Designing a minibinder against a Coprococcus WXG100 protein

The site on this target, a WXG100 family type VII secretion protein from Coprococcus, posed a problem of mixed chemistry. A helical minibinder had to cover a long stretch of aliphatic and aromatic side chains while accommodating the polar and charged groups among them.

The target sequence was: MDTKEKMSMDEYNEIMSVVNQIEFAADEMKNDTVAELDKMVEKLTKVWQGEASDEYILRMKALRDWILNTVKSVYEAVENMSIEINNQYVD

The starting binder was: MSEELKKLLEEFKEKEDKLEKAIEEGKSPEEVEKAFIDLGKVVAKIIKVSQELSPEAFLIFLKGLKIIWKALIEELEEEAKEAAKK

This is the structural model for those sequences.
Amino acid sequence: MDTKEKMSMDEYNEIMSVVNQIEFAADEMKNDTVAELDKMVEKLTKVWQGEASDEYILRMKALRDWILNTVKSVYEAVENMSIEINNQYVD
Amino acid sequence: MSEELKKLLEEFKEKEDKLEKAIEEGKSPEEVEKAFIDLGKVVAKIIKVSQELSPEAFLIFLKGLKIIWKALIEELEEEAKEAAKK
Repeated sequence: MDTKEKMSMDEYNEIMSVVNQIEFAADEMKNDTVAELDKMVEKLTKVWQGEASDEYILRMKALRDWILNTVKSVYEAVENMSIEINNQYVD
Repeated sequence: MSEELKKLLEEFKEKEDKLEKAIEEGKSPEEVEKAFIDLGKVVAKIIKVSQELSPEAFLIFLKGLKIIWKALIEELEEEAKEAAKK
């Protein structure tokens, strides 16, 4: 170990705990929120068909795409934050 | 940077309101898709700016966004149920 441990272990653990919570939130968005939308689309397509239902399905798919693009952006942010925090701890 | 974030948050509110109205009025699928895309672009910018500020601020924003998505999902379900009744 060298001079790069000047950030306290407690301080590092607290910050990384928040970063892990951010990643967990992204996991929930991807696994739970998208799954809720997919179940709703599946139920809707079984009981209601036609141009009107197609319009609502398109809206649901647009929301799904927004959530997945956000999840991708959040995972990228988590990676960047982790690198920056580790650099400060190692510095 | 706080001014940039303030502008982005104002833009987020504007795009969110436009999206909510588009869903509530139940009109063009293309308008709703564009509103989602526009809002998603603003969210991506907020994420980038927020990670430079603090992880705690970013987490708070994401928790708020999840609540907004849950409300939008419920609104879409209610609109679909009403439309299915004719």

Every structure and every effect on binding described here was computed, not measured. In each round a script changed residues of the template, meaning the best binder so far.

Round 1 put glutamate in place of Leu59, and the predicted verdict was strongly destabilizing for binding. From helix 3, the leucine had rested against the target's Val18, Gln21 and Ile22. The variant could not be placed reliably on the target, probably because a carboxylate is costly to bury in a largely nonpolar patch.

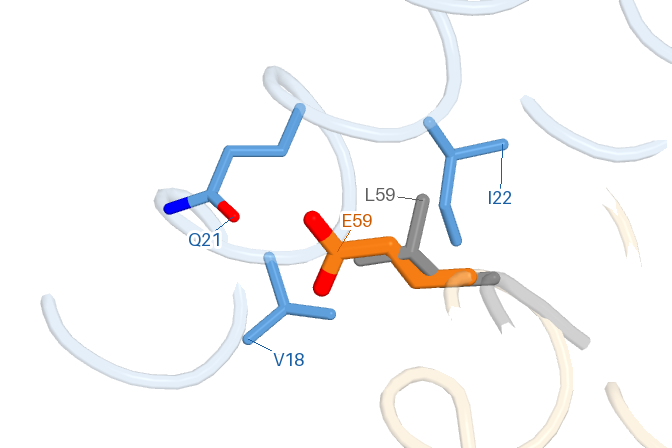
Glutamate in place of Leu59, with the old side chain gray, the new one orange, and target Val18, Gln21 and Ile22 blue. Throughout, dashed lines are the polar contacts of just the one model drawn; the discussion ignores those that don't recur across predictions.

As a result of valine in place of Gly26 and leucine in place of Phe36, predicted affinity was gained in round 2, and this variant became the template. The loop glycine had grazed target Arg59, whereas valine found no steady partner. On helix 2, leucine kept phenylalanine's contacts with target Ala62 and Trp66 but left target Leu63, which binder Trp69 now reached. The smaller hydrophobe may have eased packing, though neither change was tested alone.

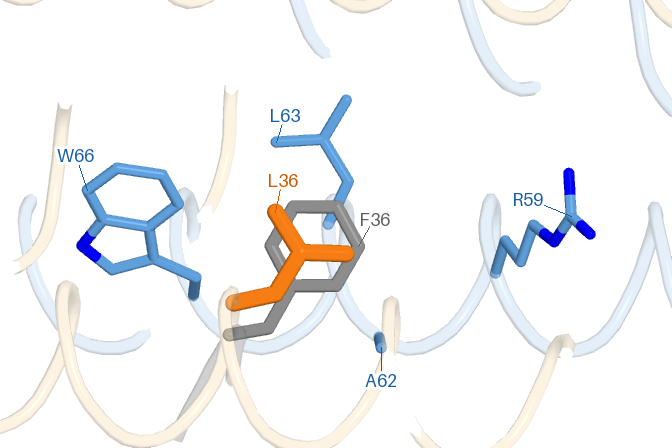
Leucine in place of Phe36, with target Arg59, Ala62, Leu63 and Trp66.

When introduced in round 3, phenylalanine in place of Glu79 severely impaired predicted binding. The glutamate, late in helix 3, had formed a salt bridge with target Arg59. An uncharged ring could not preserve that pairing, which may be why no dependable complex emerged.

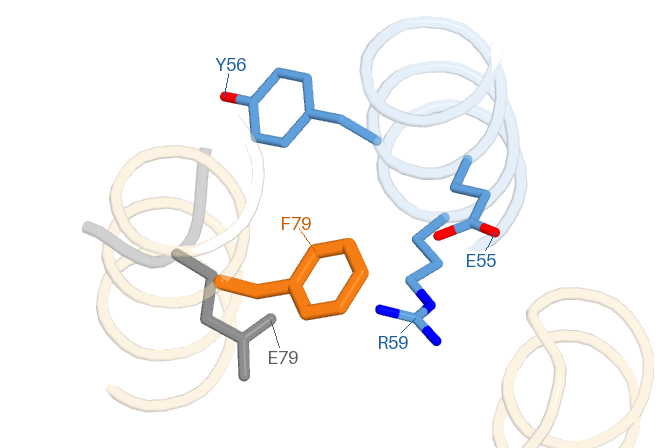
Phenylalanine in place of Glu79, with target Glu55, Tyr56 and Arg59.

The round 4 variant, with aspartate in place of Leu62 and phenylalanine in place of Trp69, had far lower computed affinity than the template. Both positions lay on helix 3, where leucine had touched the target's Met29 and Val74, and tryptophan its Met29, Leu63, Trp66, Ile67 and Thr70. The new binding geometry was uncertain. Charge against nonpolar side chains was a plausible cause, but the smaller ring could also have contributed.

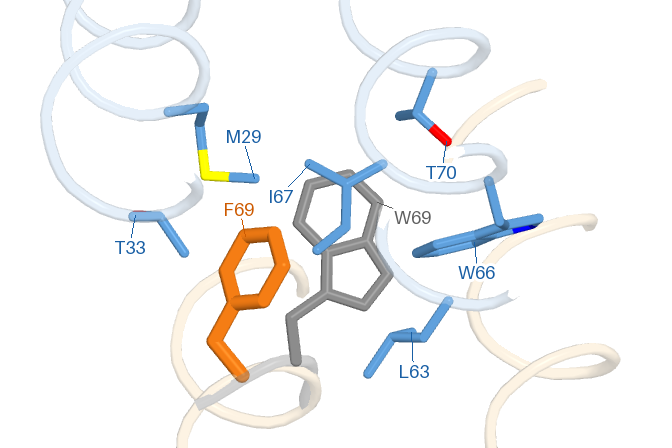
Phenylalanine in place of Trp69, with target Met29, Leu63, Trp66, Ile67 and Thr70.

With valine in place of Leu59 and glycine in place of Ile73, affinity in round 5 was estimated to be far below the template's. Leucine had covered target Val18, Gln21 and Ile22, and isoleucine target Leu37 and Met40. No convincing arrangement remained, perhaps because both changes removed nonpolar surface and glycine tends to loosen helices.

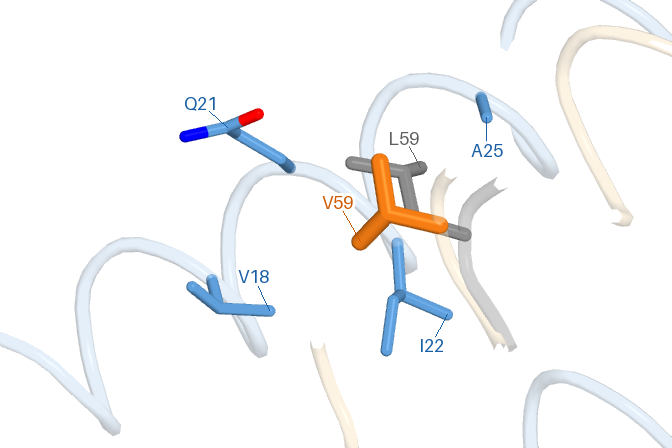
Valine in place of Leu59, with target Val18, Gln21, Ile22 and Ala25.

Round 6 put asparagine in place of Lys66, and the predicted verdict was stabilizing for binding. In the middle of helix 3, lysine's salt bridge to target Glu28 gave way to packing against target Met29 and a hydrogen bond to target Thr33. A short, closely fitted amide was apparently worth more here than a flexible ion pair. The change was carried forward.

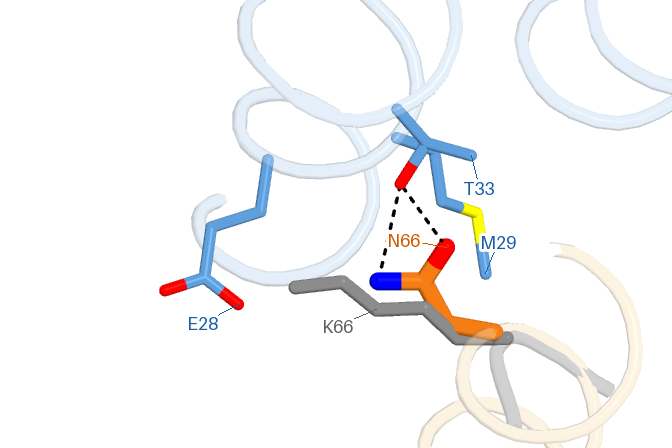
Asparagine in place of Lys66, with target Glu28, Met29 and Thr33.

As a result of isoleucine in place of both Pro29 and Ala83, much predicted affinity was lost in round 7. At the start of helix 2, Ile29 retained target Glu55 and Arg59 and added Leu58. Near the end of helix 3, Ile83 still met target Trp48 and Tyr56. Binder Ala80 gained target Trp48, while binder Leu76 lost target Arg59. These modest shifts did not explain the drop.

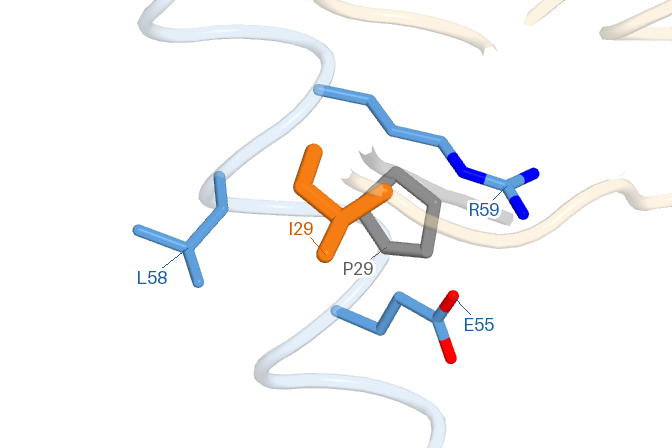
Isoleucine in place of Pro29, with target Glu55, Leu58 and Arg59.

The round 8 variant, with tyrosine in place of Leu62 and leucine in place of Asn66, had much lower modelled affinity than the template. Its position on the target was unresolved. Tyrosine may have crowded the space by target Met29 and Val74, and leucine could not reproduce asparagine's hydrogen bond to target Thr33.

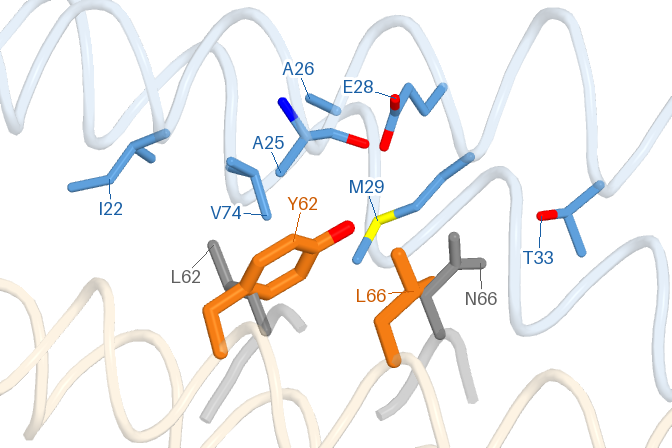
Tyrosine in place of Leu62 and leucine in place of Asn66, overlaid on the earlier design's pose, with target Ile22, Met29, Thr33 and Val74.

When introduced in round 9, leucine in place of Gln51 and phenylalanine in place of Trp69 greatly impaired predicted binding. On helix 2, Leu51 lay against target Ala77 and Met81, where glutamine had only brushed the methionine. Phe69 kept tryptophan's partners except target Leu63, which binder Ile73 and Leu76 picked up. Binder Val43, Phe58 and Leu59 lost target Trp66, Ala77 and Val18, respectively, suggesting that the damage came from a wider shift in packing.

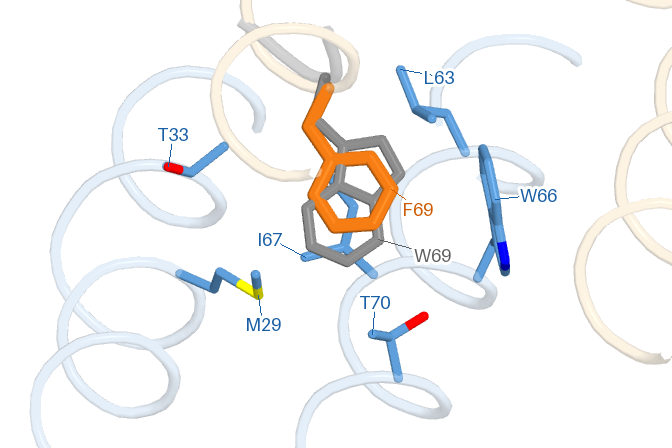
Phenylalanine in place of Trp69, amid target Met29, Thr33, Leu63, Trp66, Ile67 and Thr70.

With aspartate in place of Leu65 and leucine in place of Glu77, affinity in round 10 was estimated to be far below the template's. These helix 3 residues had contacted target Trp66 and Met40, respectively. No trustworthy complex was obtained, possibly because aspartate brought a charge to an aromatic face.

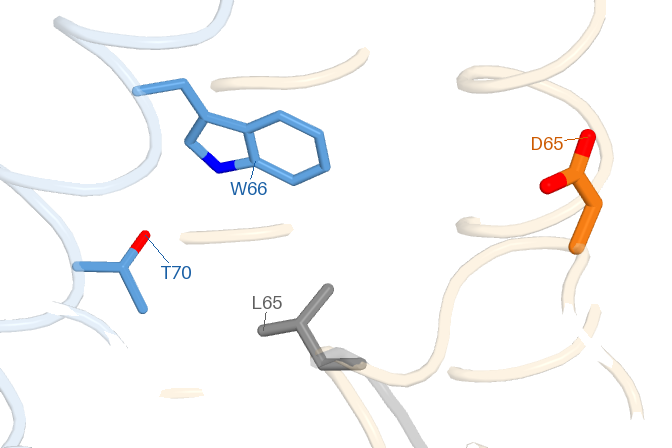
Aspartate in place of Leu65, overlaid on the earlier design's pose, with target Trp66 and Thr70.

Round 11 put phenylalanine in place of Val43, and the computed verdict was strongly destabilizing for binding. This helix 2 position exchanged contact with target Trp66 for target Thr70. The ring may have been too bulky, although the contacts alone did not establish that.

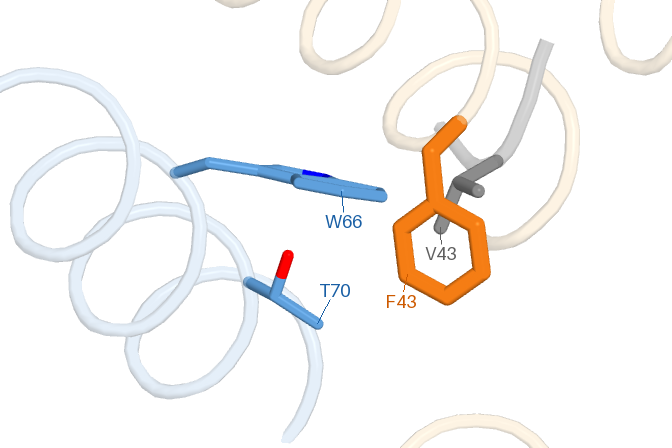
Phenylalanine in place of Val43, with target Trp66 and Thr70.

As a result of glutamine in place of Glu56 and alanine in place of Trp69, predicted affinity was gained in round 12, and both changes entered the template. Early in helix 3, glutamine touched target Val18 just as glutamate had. Of tryptophan's broad footprint, alanine kept only target Ile67. Binder Val43 also lost target Trp66, but binder Val26, Gln51 and Leu62 gained target Tyr56, Met81 and Ile22, respectively. Removing the large ring may have let the helices settle closer, though removing glutamate's charge could also have helped.

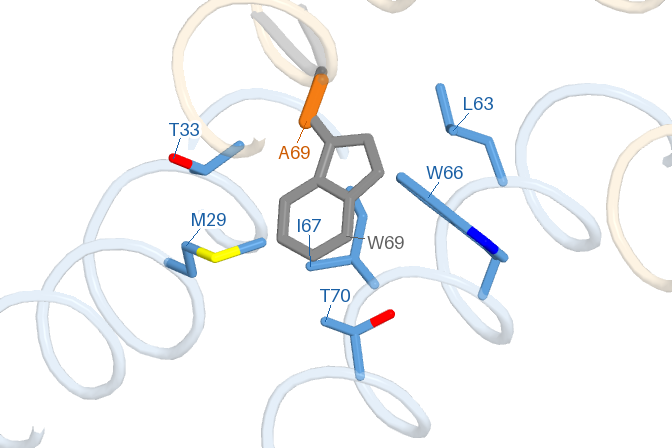
Alanine in place of Trp69, with target Met29, Leu63, Trp66, Ile67 and Thr70.

When introduced in round 13, alanine in place of both Leu65 and Lys85 sharply impaired predicted binding. Ala65 hardly reached target Trp66, leucine's former partner, while position 85, at the binder's tip, had no lasting contact either way. Binder Glu79 gained target Tyr56, and binder Leu76 lost target Leu63. Uncovering the tryptophan seemed the likeliest cause.

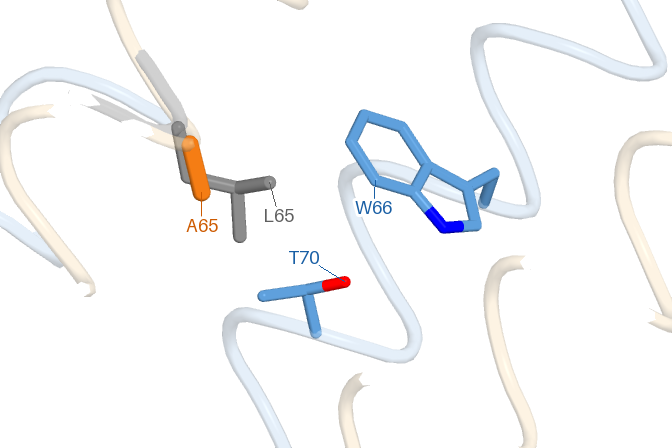
Alanine in place of Leu65, with target Trp66 and Thr70.

The round 14 variant, with alanine in place of both Gln51 and Leu65, had far lower computed affinity than the template. Position 51 kept target Met81 but lost Ala77, and Ala65 again only skimmed target Trp66. New contacts from binder Ile73 to target Leu63 and binder Glu79 to target Tyr56 did not compensate. Suspicion of the shortened Leu65 grew, although that change was not isolated.

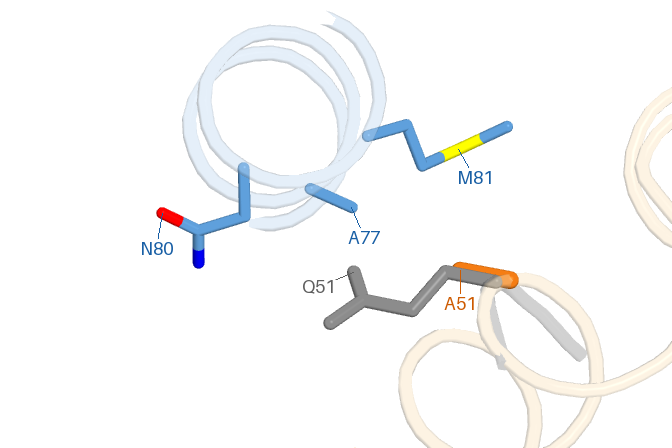
Alanine in place of Gln51, with target Ala77, Asn80 and Met81.

With isoleucine in place of Val43 and tryptophan in place of Phe58, affinity in round 15 was estimated to be much lower than the template's. Valine had lain just within reach of target Trp66 and Thr70, while phenylalanine, on helix 3, had nestled among target Ile22, Val74, Ala77 and Met81. The variant had no well-defined binding mode, perhaps because one or both larger side chains overfilled the space.

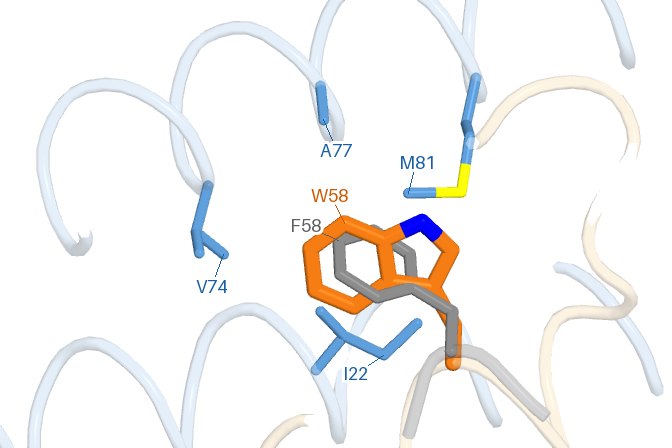
Tryptophan in place of Phe58, with target Ile22, Val74, Ala77 and Met81.

Round 16 put valine in place of both Leu62 and Asn66, and the predicted verdict was strongly destabilizing for binding. Leucine had spanned target Ile22, Ala25, Met29 and Val74, and asparagine had hydrogen-bonded to target Thr33. Valine's shorter reach, lack of a polar group and weak helix preference could each explain why no reliable complex was found.

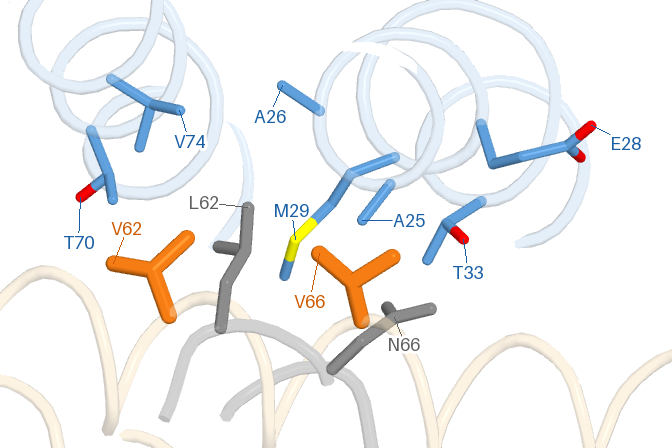
Valine in place of Leu62 and Asn66, with target Ala25, Met29, Thr33 and Val74.

The best design overall came from round 12 and was predicted to bind far better than the start. It carried Val26, Leu36, Gln56, Asn66 and Ala69, and its sequence was: MSEELKKLLEEFKEKEDKLEKAIEEVKSPEEVEKALIDLGKVVAKIIKVSQELSPQAFLIFLKGLNIIAKALIEELEEEAKEAAKK

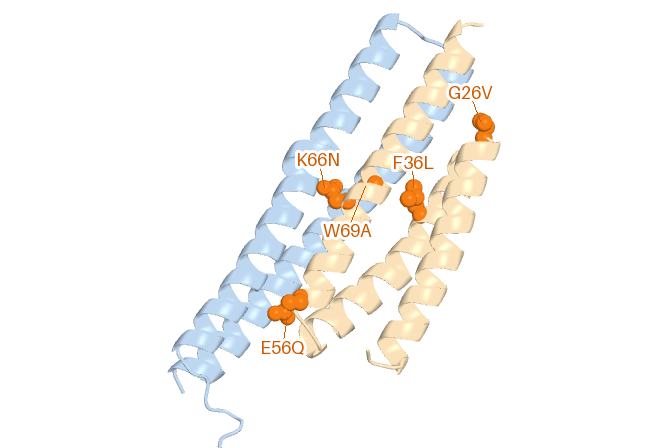
The final complex, with the target pale blue, the binder pale orange, and side chains differing from the start as orange spheres.

Taken together, the predictions favored a nonpolar stripe along binder helix 3. Phe58, Leu59 and Leu62 covered the patch around target Ile22 and Val74, while binder Leu65, joined by Leu36 and Leu39 of helix 2, covered target Trp66. Binder Leu72, Ile73 and Leu76 continued the stripe, which ended in small alanines against target Trp48 and Tyr56. The favored polar residues had specific partners: binder Asn66 with target Thr33 and, when it was tested, binder Glu79 with target Arg59. Binder position 69 needed nothing larger than alanine.

With the caution that most changes came in pairs, the predictions argued against negative charge at binder positions 59, 62 and 65, against shorter side chains there or at 73, and against added bulk at 29, 43, 58, 62 and 83. They favored side chains sized to their place over those that simply touched more of the target.